Client: A protein surface that mixes oily side chains, charges and polar backbone groups poses a chemical problem: a binder has to displace water without stranding the groups that need it. Our target is an alpha/beta hydrolase from Pseudomonadota, and our binder is an 88-residue minibinder.

Target sequence: MTISMKEETCPSCSKGRTHTWTSADGLRLAGESWGDPLGAPVILLHSSGQTRHAWSGIGHALGAAGFHAVAFDARGHGESDWSPTGNYSQIAMVRDLERVATLFDGRRPMLVGAGLGGGTSLLAVGEGFLDAAYWCSSTLRRVSSRTVSSVCSR

Starting binder: SRKPYVIPLMEKIRPILASHFKNSSEVFTIVMPVDDDDDDDDDDEDIVIIQFEWVFKEIDGELKLVLRVRLIIIDSNGNVEIFEGEFN

Structure prediction before any mutation:
Amino acid sequence: MTISMKEETCPSCSKGRTHTWTSADGLRLAGESWGDPLGAPVILLHSSGQTRHAWSGIGHALGAAGFHAVAFDARGHGESDWSPTGNYSQIAMVRDLERVATLFDGRRPMLVGAGLGGGTSLLAVGEGFLDAAYWCSSTLRRVSSRTVSSVCSR
Amino acid sequence: SRKPYVIPLMEKIRPILASHFKNSSEVFTIVMPVDDDDDDDDDDEDIVIIQFEWVFKEIDGELKLVLRVRLIIIDSNGNVEIFEGEFN
Repeated sequence: MTISMKEETCPSCSKGRTHTWTSADGLRLAGESWGDPLGAPVILLHSSGQTRHAWSGIGHALGAAGFHAVAFDARGHGESDWSPTGNYSQIAMVRDLERVATLFDGRRPMLVGAGLGGGTSLLAVGEGFLDAAYWCSSTLRRVSSRTVSSVCSR
Repeated sequence: SRKPYVIPLMEKIRPILASHFKNSSEVFTIVMPVDDDDDDDDDDEDIVIIQFEWVFKEIDGELKLVLRVRLIIIDSNGNVEIFEGEFN
């Protein structure tokens, strides 16, 4: 009888735990997390045409490496709701991402995005720093330790 | 110029992600806030943005798969540093 424990049964870190959230505009968002809840937080954002399952291998690997990783289905994808008003803007997706991030109780996660998910991640950061003057100088091709506040004009 | 966490952070993240994306041409973007001082004021953070993609390049007459990386660091004062590199 015993056994095994083993082993490959890999505890909670190898199989994802399911989650749901409610977006600011009332949509149910479905997701999955891996790893120790006290681990360094990571959110994985899939590209258009995919679902959170594009991240299953990475989520398992991050969990095994001690991260607390979560992936969720973007609105209109996978098991998440479709918007009844047709709102699929990147701002709406950023608000979804903020709701998913509440899993981490205020700790700020690393965001890993592919394609569309990368754009959502970049906009989420811009929302967190919002000073329109600061971001309108996005022509920062090559800068070495300089302040860029003087490049944006109103 | 004074961001000693940059290289260790890249080394920590790279192997975890490389095994999944070897055959993908999509651009991947990592965004993380990073506290860069030890006084714990926490009002001010750096933002680290890492973009990477696997691309094929001809090197010495041979087609090779190369990891192209751009690292963008925005400090709490709005200074921006950009580092770019390729690895194979």

Consultant: Every structure and every effect on binding we discuss is a computed prediction, with no measurement behind it. The starting binder has no reliable position on the target. Mutations are always in the binder, and we will label the target's residues as such.

Client: The first trial is K12→M/E81→D, in the helix and fourth strand, with no established contacts to lose. What happens?

Consultant: Predicted binding is essentially unchanged, so the start remains the running best. Removing a positive charge and shortening an acid still leave the placement uncertain.

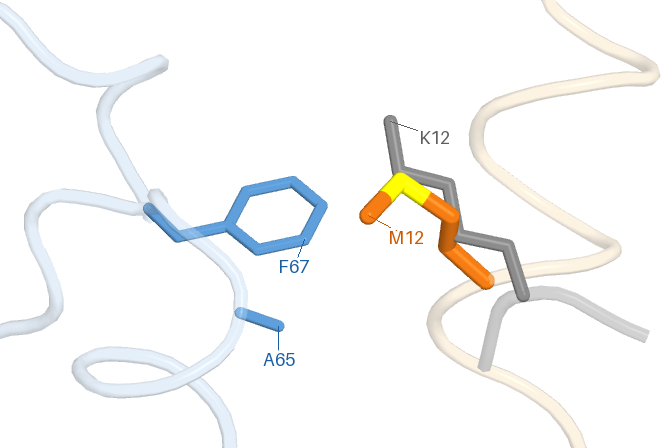
K12→M is shown with target A65 and F67, with the old side chain gray, the new one orange and target residues blue. Only one of the repeated predictions is pictured each time, with dashes for its possible hydrogen bonds; some don't hold up in repeat predictions, and the text doesn't count them.

Client: What about I49→P/N79→K, in the second and fourth strands, again without known partners?

Consultant: That pair is predicted to be deleterious, and no dependable pose emerges. Proline lacks the backbone NH used in strand pairing, so it may disturb the binder's sheet.

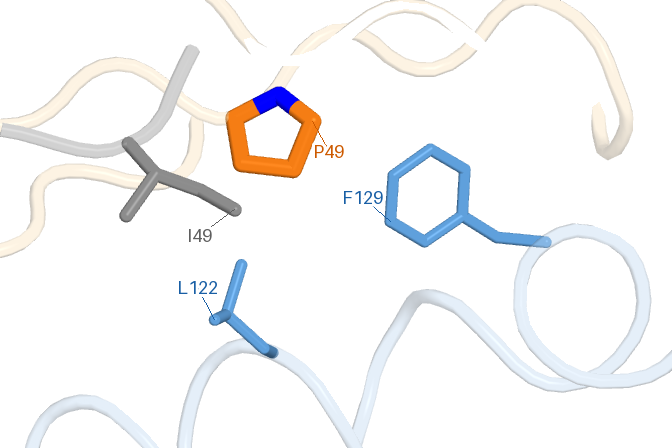
I49→P is shown with target L122 and F129.

Client: And L17→I/P33→V, in the helix and first strand of the same unplaced binder?

Consultant: Predicted binding is improved, and this becomes the running best. A pose emerges, with I17 against target I58 and V33 against target R108. Valine generally suits a strand better than proline, and isoleucine offers a different nonpolar shape, but either mutation could be responsible.

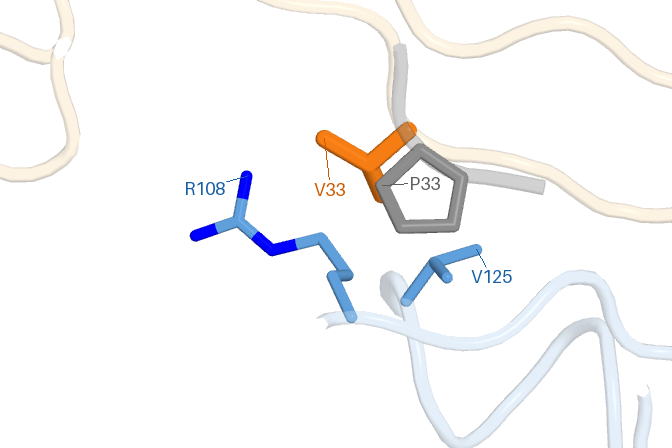
P33→V is shown with target R108 and V125, with the old binder laid onto the new pose.

Client: I47→S/I49→T changes the second strand, where I47 rests on target V125 and F129, and I49 on target L122. How does it fare?

Consultant: Predicted binding is far weaker, and the pose is no longer reliable. Two small hydroxyl side chains together probably cover this oily patch too poorly.

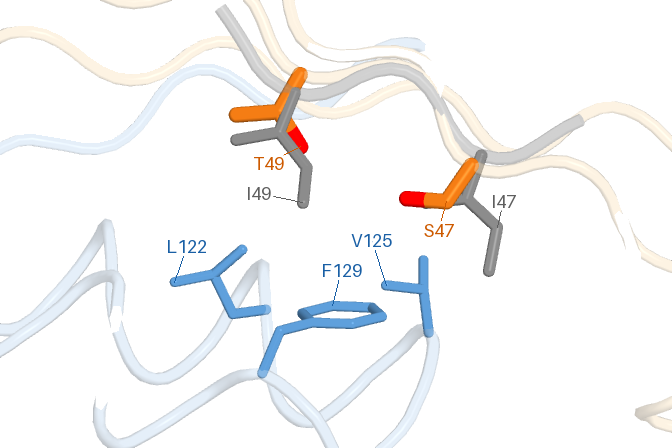
I47→S/I49→T is overlaid on the earlier pose, beside target L122, V125 and F129.

Client: Consider I13→Y/I30→T. The helix's I13 meets target L62 and M110, while the first strand's I30 meets target M110 and V112.

Consultant: This is predicted to be strongly deleterious, leaving no convincing placement. Tyrosine may be too bulky, and threonine puts a hydroxyl among nonpolar groups, though their effects cannot be separated.

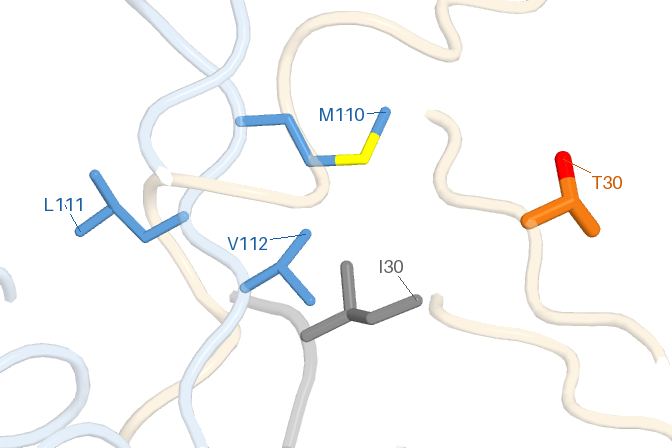
I30→T is overlaid on the earlier pose, beside target M110, L111 and V112.

Client: In M32→Q/E53→A, the first strand's M32 lies against target M110, and the second strand's E53 has no consistent partner. What is the result?

Consultant: Predicted binding is much stronger, and both mutations enter the running best. Q32 still meets target M110, and A53 has no lasting contact. The binder shifts, bringing V27 onto target Y134 and W135 and Q51 onto target Y134, while I47 and I74 leave target F129. Contacts at the mutated positions do not explain so large a gain.

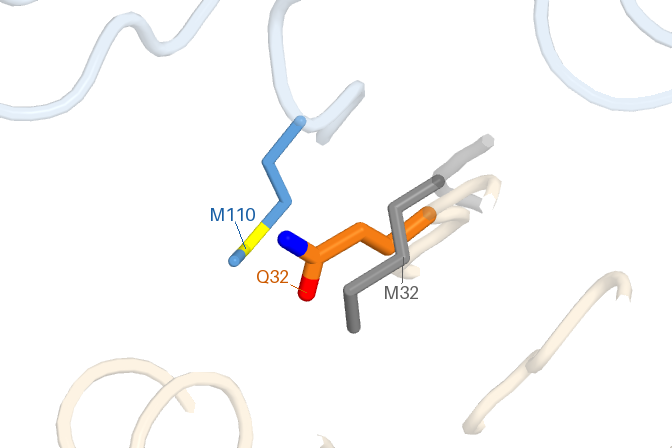
M32→Q is shown with target M110.

Client: What of L9→S/I47→L? The helix's L9 touches target F67, and I47 now sits against target V125 and E127.

Consultant: Predicted binding is greatly reduced. S9 still reaches target F67, while L47 meets target V125 and F129 in a shifted pose that loses contacts with target Y134. Serine's small size or leucine's different branching might unsettle the fit.

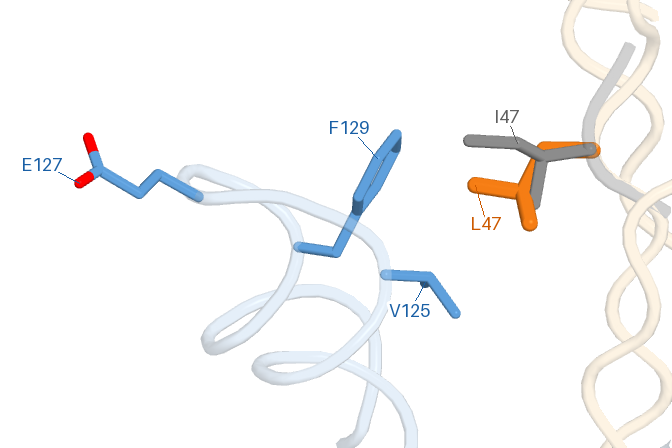
I47→L is shown with target V125, E127 and F129.

Client: E45→R/R70→Y alters a loop glutamate that forms a salt bridge with target R108, and a third-strand arginine lying on target Y134. What follows?

Consultant: The pair is predicted to be neutral and is not kept. R45 puts a like charge near target R108, but the pose shifts and binder D35 takes over the salt bridge, which may compensate. Y70 settles against target C136 and L140.

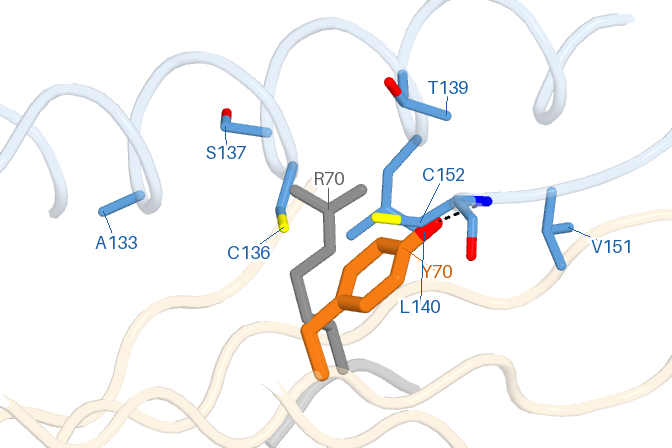
R70→Y is shown with target residues including C136 and L140.

Client: How about I30→V/E84→N? I30 contacts target M110 and V112, while the fourth strand's E84 only grazes target L140, R142 and S144.

Consultant: Here predicted binding is weaker. V30 keeps the same partners, N84 brushes target Y134, and the binder moves. Valine, one carbon smaller, may fill the space less well, although the other mutation could contribute.

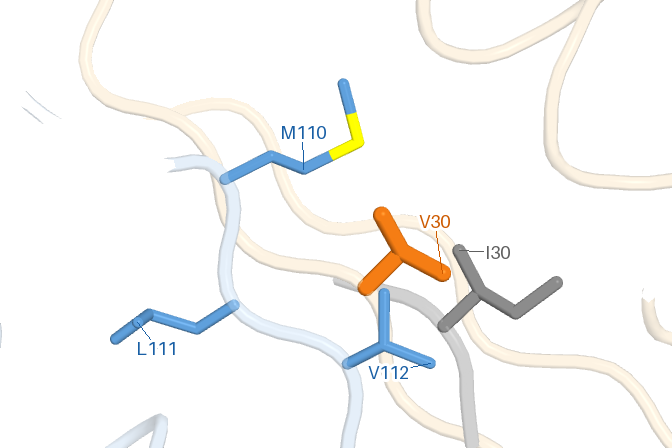
I30→V is shown with target M110, L111 and V112.

Client: Take H20→Q/Q51→V. The helix's H20 lies over target G57 and I58, and the second strand's Q51 touches target Y134.

Consultant: Together they are predicted to be highly deleterious, and the binder has no trustworthy pose. Losing histidine's flat ring against the target helix could matter, as could losing glutamine's reach at position 51.

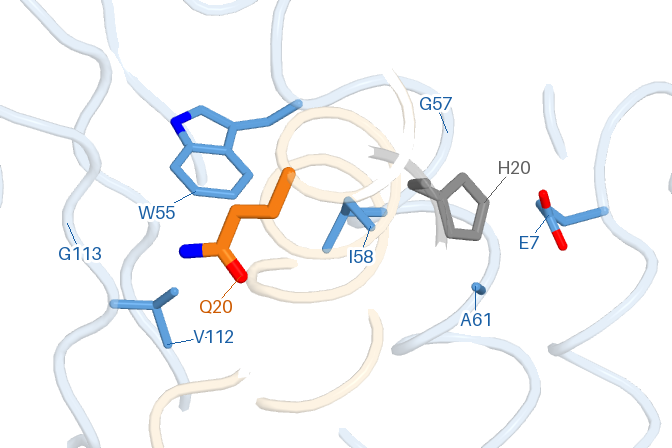
H20→Q is overlaid on the earlier pose, with target residues including W55, G57, I58 and A61.

Client: With R2→E/I72→E, R2 has no regular target contact, and the third strand's I72 just skims target L130. What is predicted?

Consultant: Much weaker binding is predicted. E2 remains unengaged and E72 meets target W135, while a shift takes V27 off target Y134 and W135, and T29 off target G118. A charge at position 72 may be costly near nonpolar surfaces, including the binder's own core. Both mutations also make an acidic binder more negative.

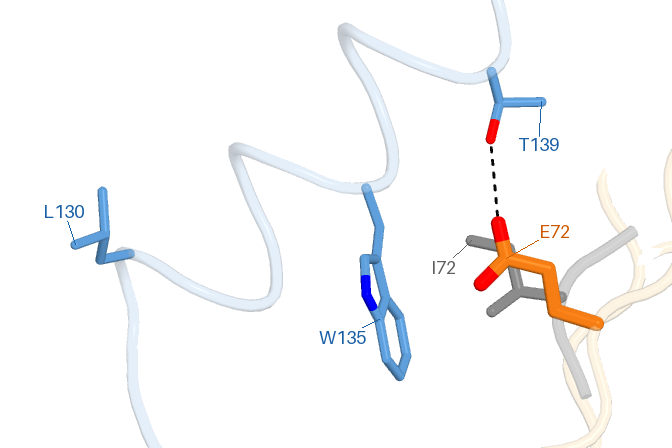
I72→E is shown with target L130, W135 and T139.

Client: In I16→L/E45→D, the helix's I16 lightly touches target I58, A61 and L62, and E45 pairs with target R108. How does that compare?

Consultant: It is predicted to be beneficial and becomes the running best. L16 sits more fully against target A61 and L62, and D45 preserves the salt bridge. I17 gains target W55 and R70 gains target W135, while V27 and Q51 leave target Y134, suggesting those contacts are dispensable. Leucine may seat the helix better, but the shorter acid may share the credit.

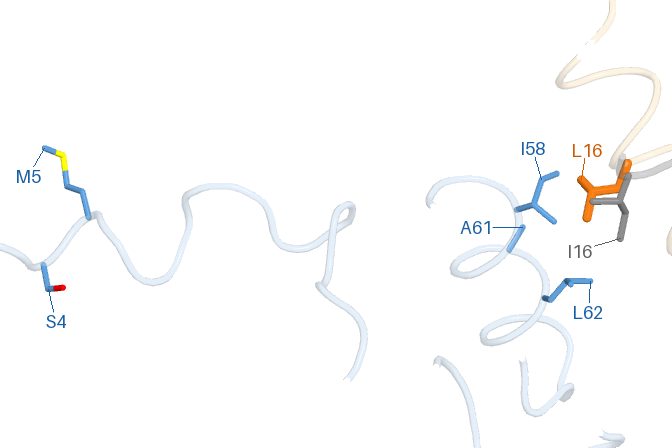
I16→L is shown with target residues including I58, A61 and L62.

Client: F28→Q/I30→E changes the first strand, where F28 rests against target W55 and A114, and I30 against target M110 and V112. And the outcome?

Consultant: Predicted binding is sharply reduced, with no credible pose. The likely cost is replacing an aromatic ring and a hydrocarbon side chain with groups that are hard to strip of water.

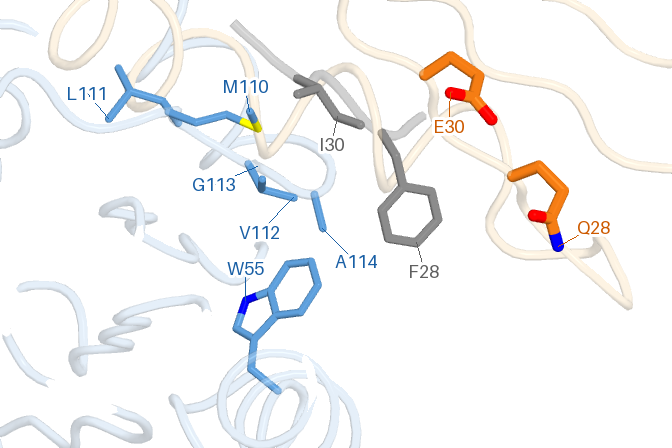
F28→Q/I30→E is overlaid on the earlier pose, with target residues including W55, M110, V112 and A114.

Client: What does L9→Q/F83→Y do? L9 now touches target F67 and M110, and the fourth strand's F83 has no stable partner.

Consultant: It leaves predicted binding about the same, and the running best stands. The pose shifts, Q9 retains target F67, and Y83 stays unengaged. Glutamine's methylene groups may supply enough packing here.

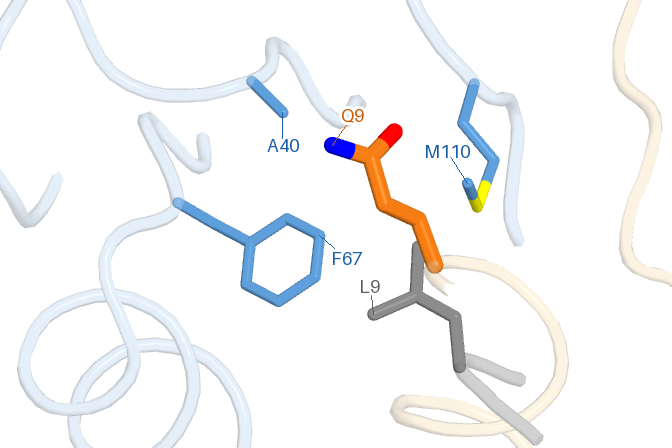
L9→Q is shown with target A40, F67 and M110.

Client: And V31→I/F83→Y? V31 makes a backbone hydrogen bond with target L111 and contacts target S121 and V125, while F83 has no persistent contact.

Consultant: This is predicted to be neutral, so neither is retained. I31 keeps those interactions and adds target L122, and Y83 grazes target R142. Elsewhere I17 loses target W55 and T29 loses target G118, so gains and losses may cancel.

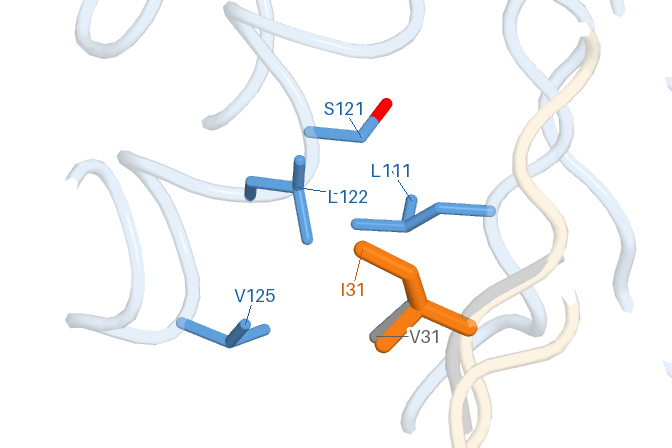
V31→I is shown with target L111, S121, L122 and V125.

Client: For I47→T/R68→V, I47 leans on target V125 and E127, and the third strand's R68 has no settled contact. What changes?

Consultant: Predicted binding is effectively unchanged, and we keep the running best. T47 only brushes those partners, while V68 reaches target W135. Threonine's isoleucine-like branching may suffice, or the new contact may offset a loss.

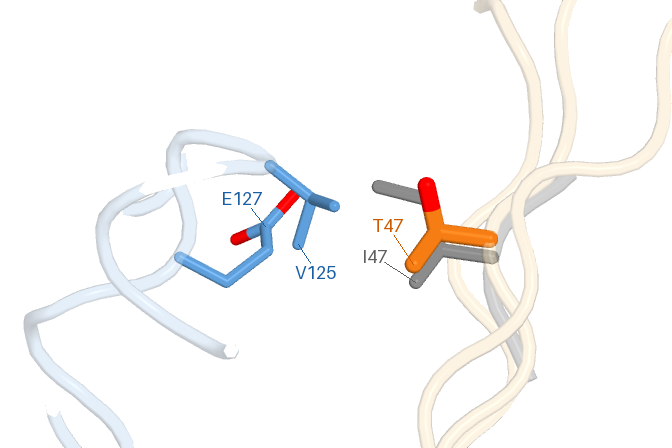
I47→T is shown with target V125 and E127.

Client: Q32→G/E62→V replaces a side chain on target M110 and a third-strand acid without a regular partner. How does it come out?

Consultant: The predicted effect is neutral, and the pair is left behind. G32 scarcely reaches target M110, and V62 makes no lasting contact. V6 gains target M110 as I30 loses it, and L16 leaves target A61 and L62. Glutamine itself therefore seems unnecessary at position 32.

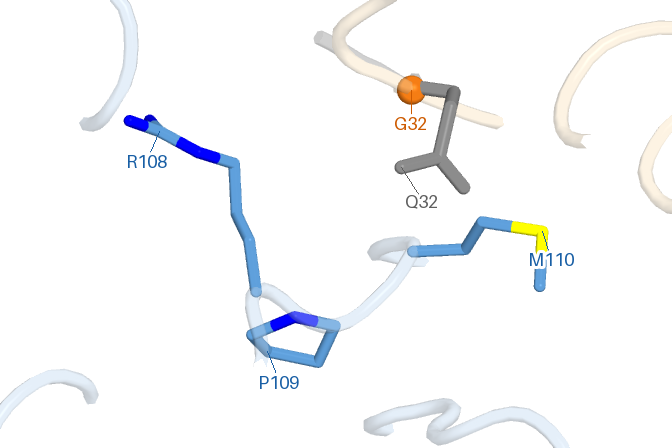
Q32→G is shown with target R108, P109 and M110.

Client: I17→L/Q32→M restores two starting residues. I17 currently contacts target W55 and I58, and Q32 contacts target M110. What happens?

Consultant: Binding is predicted to be far weaker. L17 keeps target I58 but loses target W55, and M32 still meets target M110. The binder shifts, taking M10 off target M110, and I47 and I74 off target E127. Side-chain shape at 17 may matter, or methionine at 32 may favor a poorer pose; the trial cannot distinguish them.

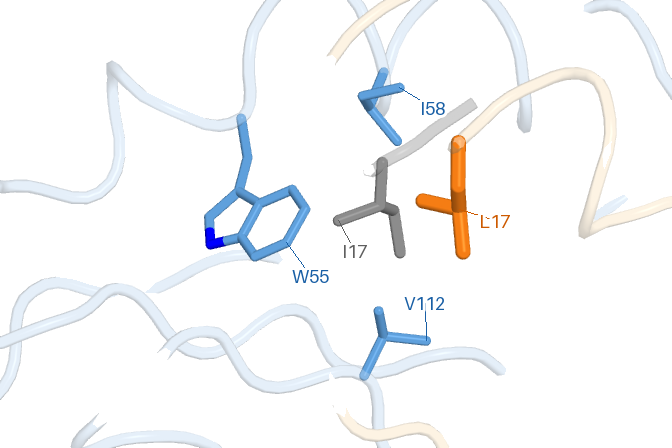
I17→L is shown with target W55, I58 and V112.

Client: Which design is best overall?

Consultant: The one carrying I16→L/L17→I/M32→Q/P33→V/E45→D/E53→A. Its predicted binding is far stronger than the start's, and its interface is modelled with confidence.

Final binder: SRKPYVIPLMEKIRPLIASHFKNSSEVFTIVQVVDDDDDDDDDDDDIVIIQFAWVFKEIDGELKLVLRVRLIIIDSNGNVEIFEGEFN

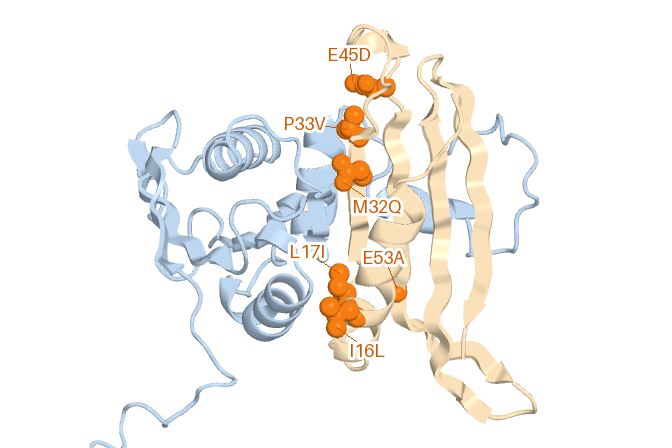
The final complex shows the target in pale blue and the binder in pale orange, with side chains that differ from the start as orange spheres.

Client: So what does this target want from a binder?

Consultant: The predictions favor backbone pairing flanked by nonpolar packing. Binder V27, T29 and V31 hydrogen-bond to the backbone of target G115, G113 and L111. Along that strand, they favor an aromatic F28 by target W55, isoleucine at 30 over target M110 and V112, valine or isoleucine at 31, and valine at 33.

On one flank, the favored helix presents aliphatic I13, L16 and I17, plus the ring of H20, to the patch formed by target W55, I58, A61, L62 and F67. On the other, I47 and I49 cover target V125 and L122. An acidic loop residue complements target R108.

Positions 9, 32 and 47 accept some substitutions, though not every combination. The predictions argue against polar or charged replacements at 28 and 30, making 47 and 49 polar together, and proline at 49. They also suggest caution with tyrosine at 13, glutamate at 72, replacing H20 and Q51 together, and restoring L17 with M32. Since every mutation comes paired with another, each preference at a single position remains an inference.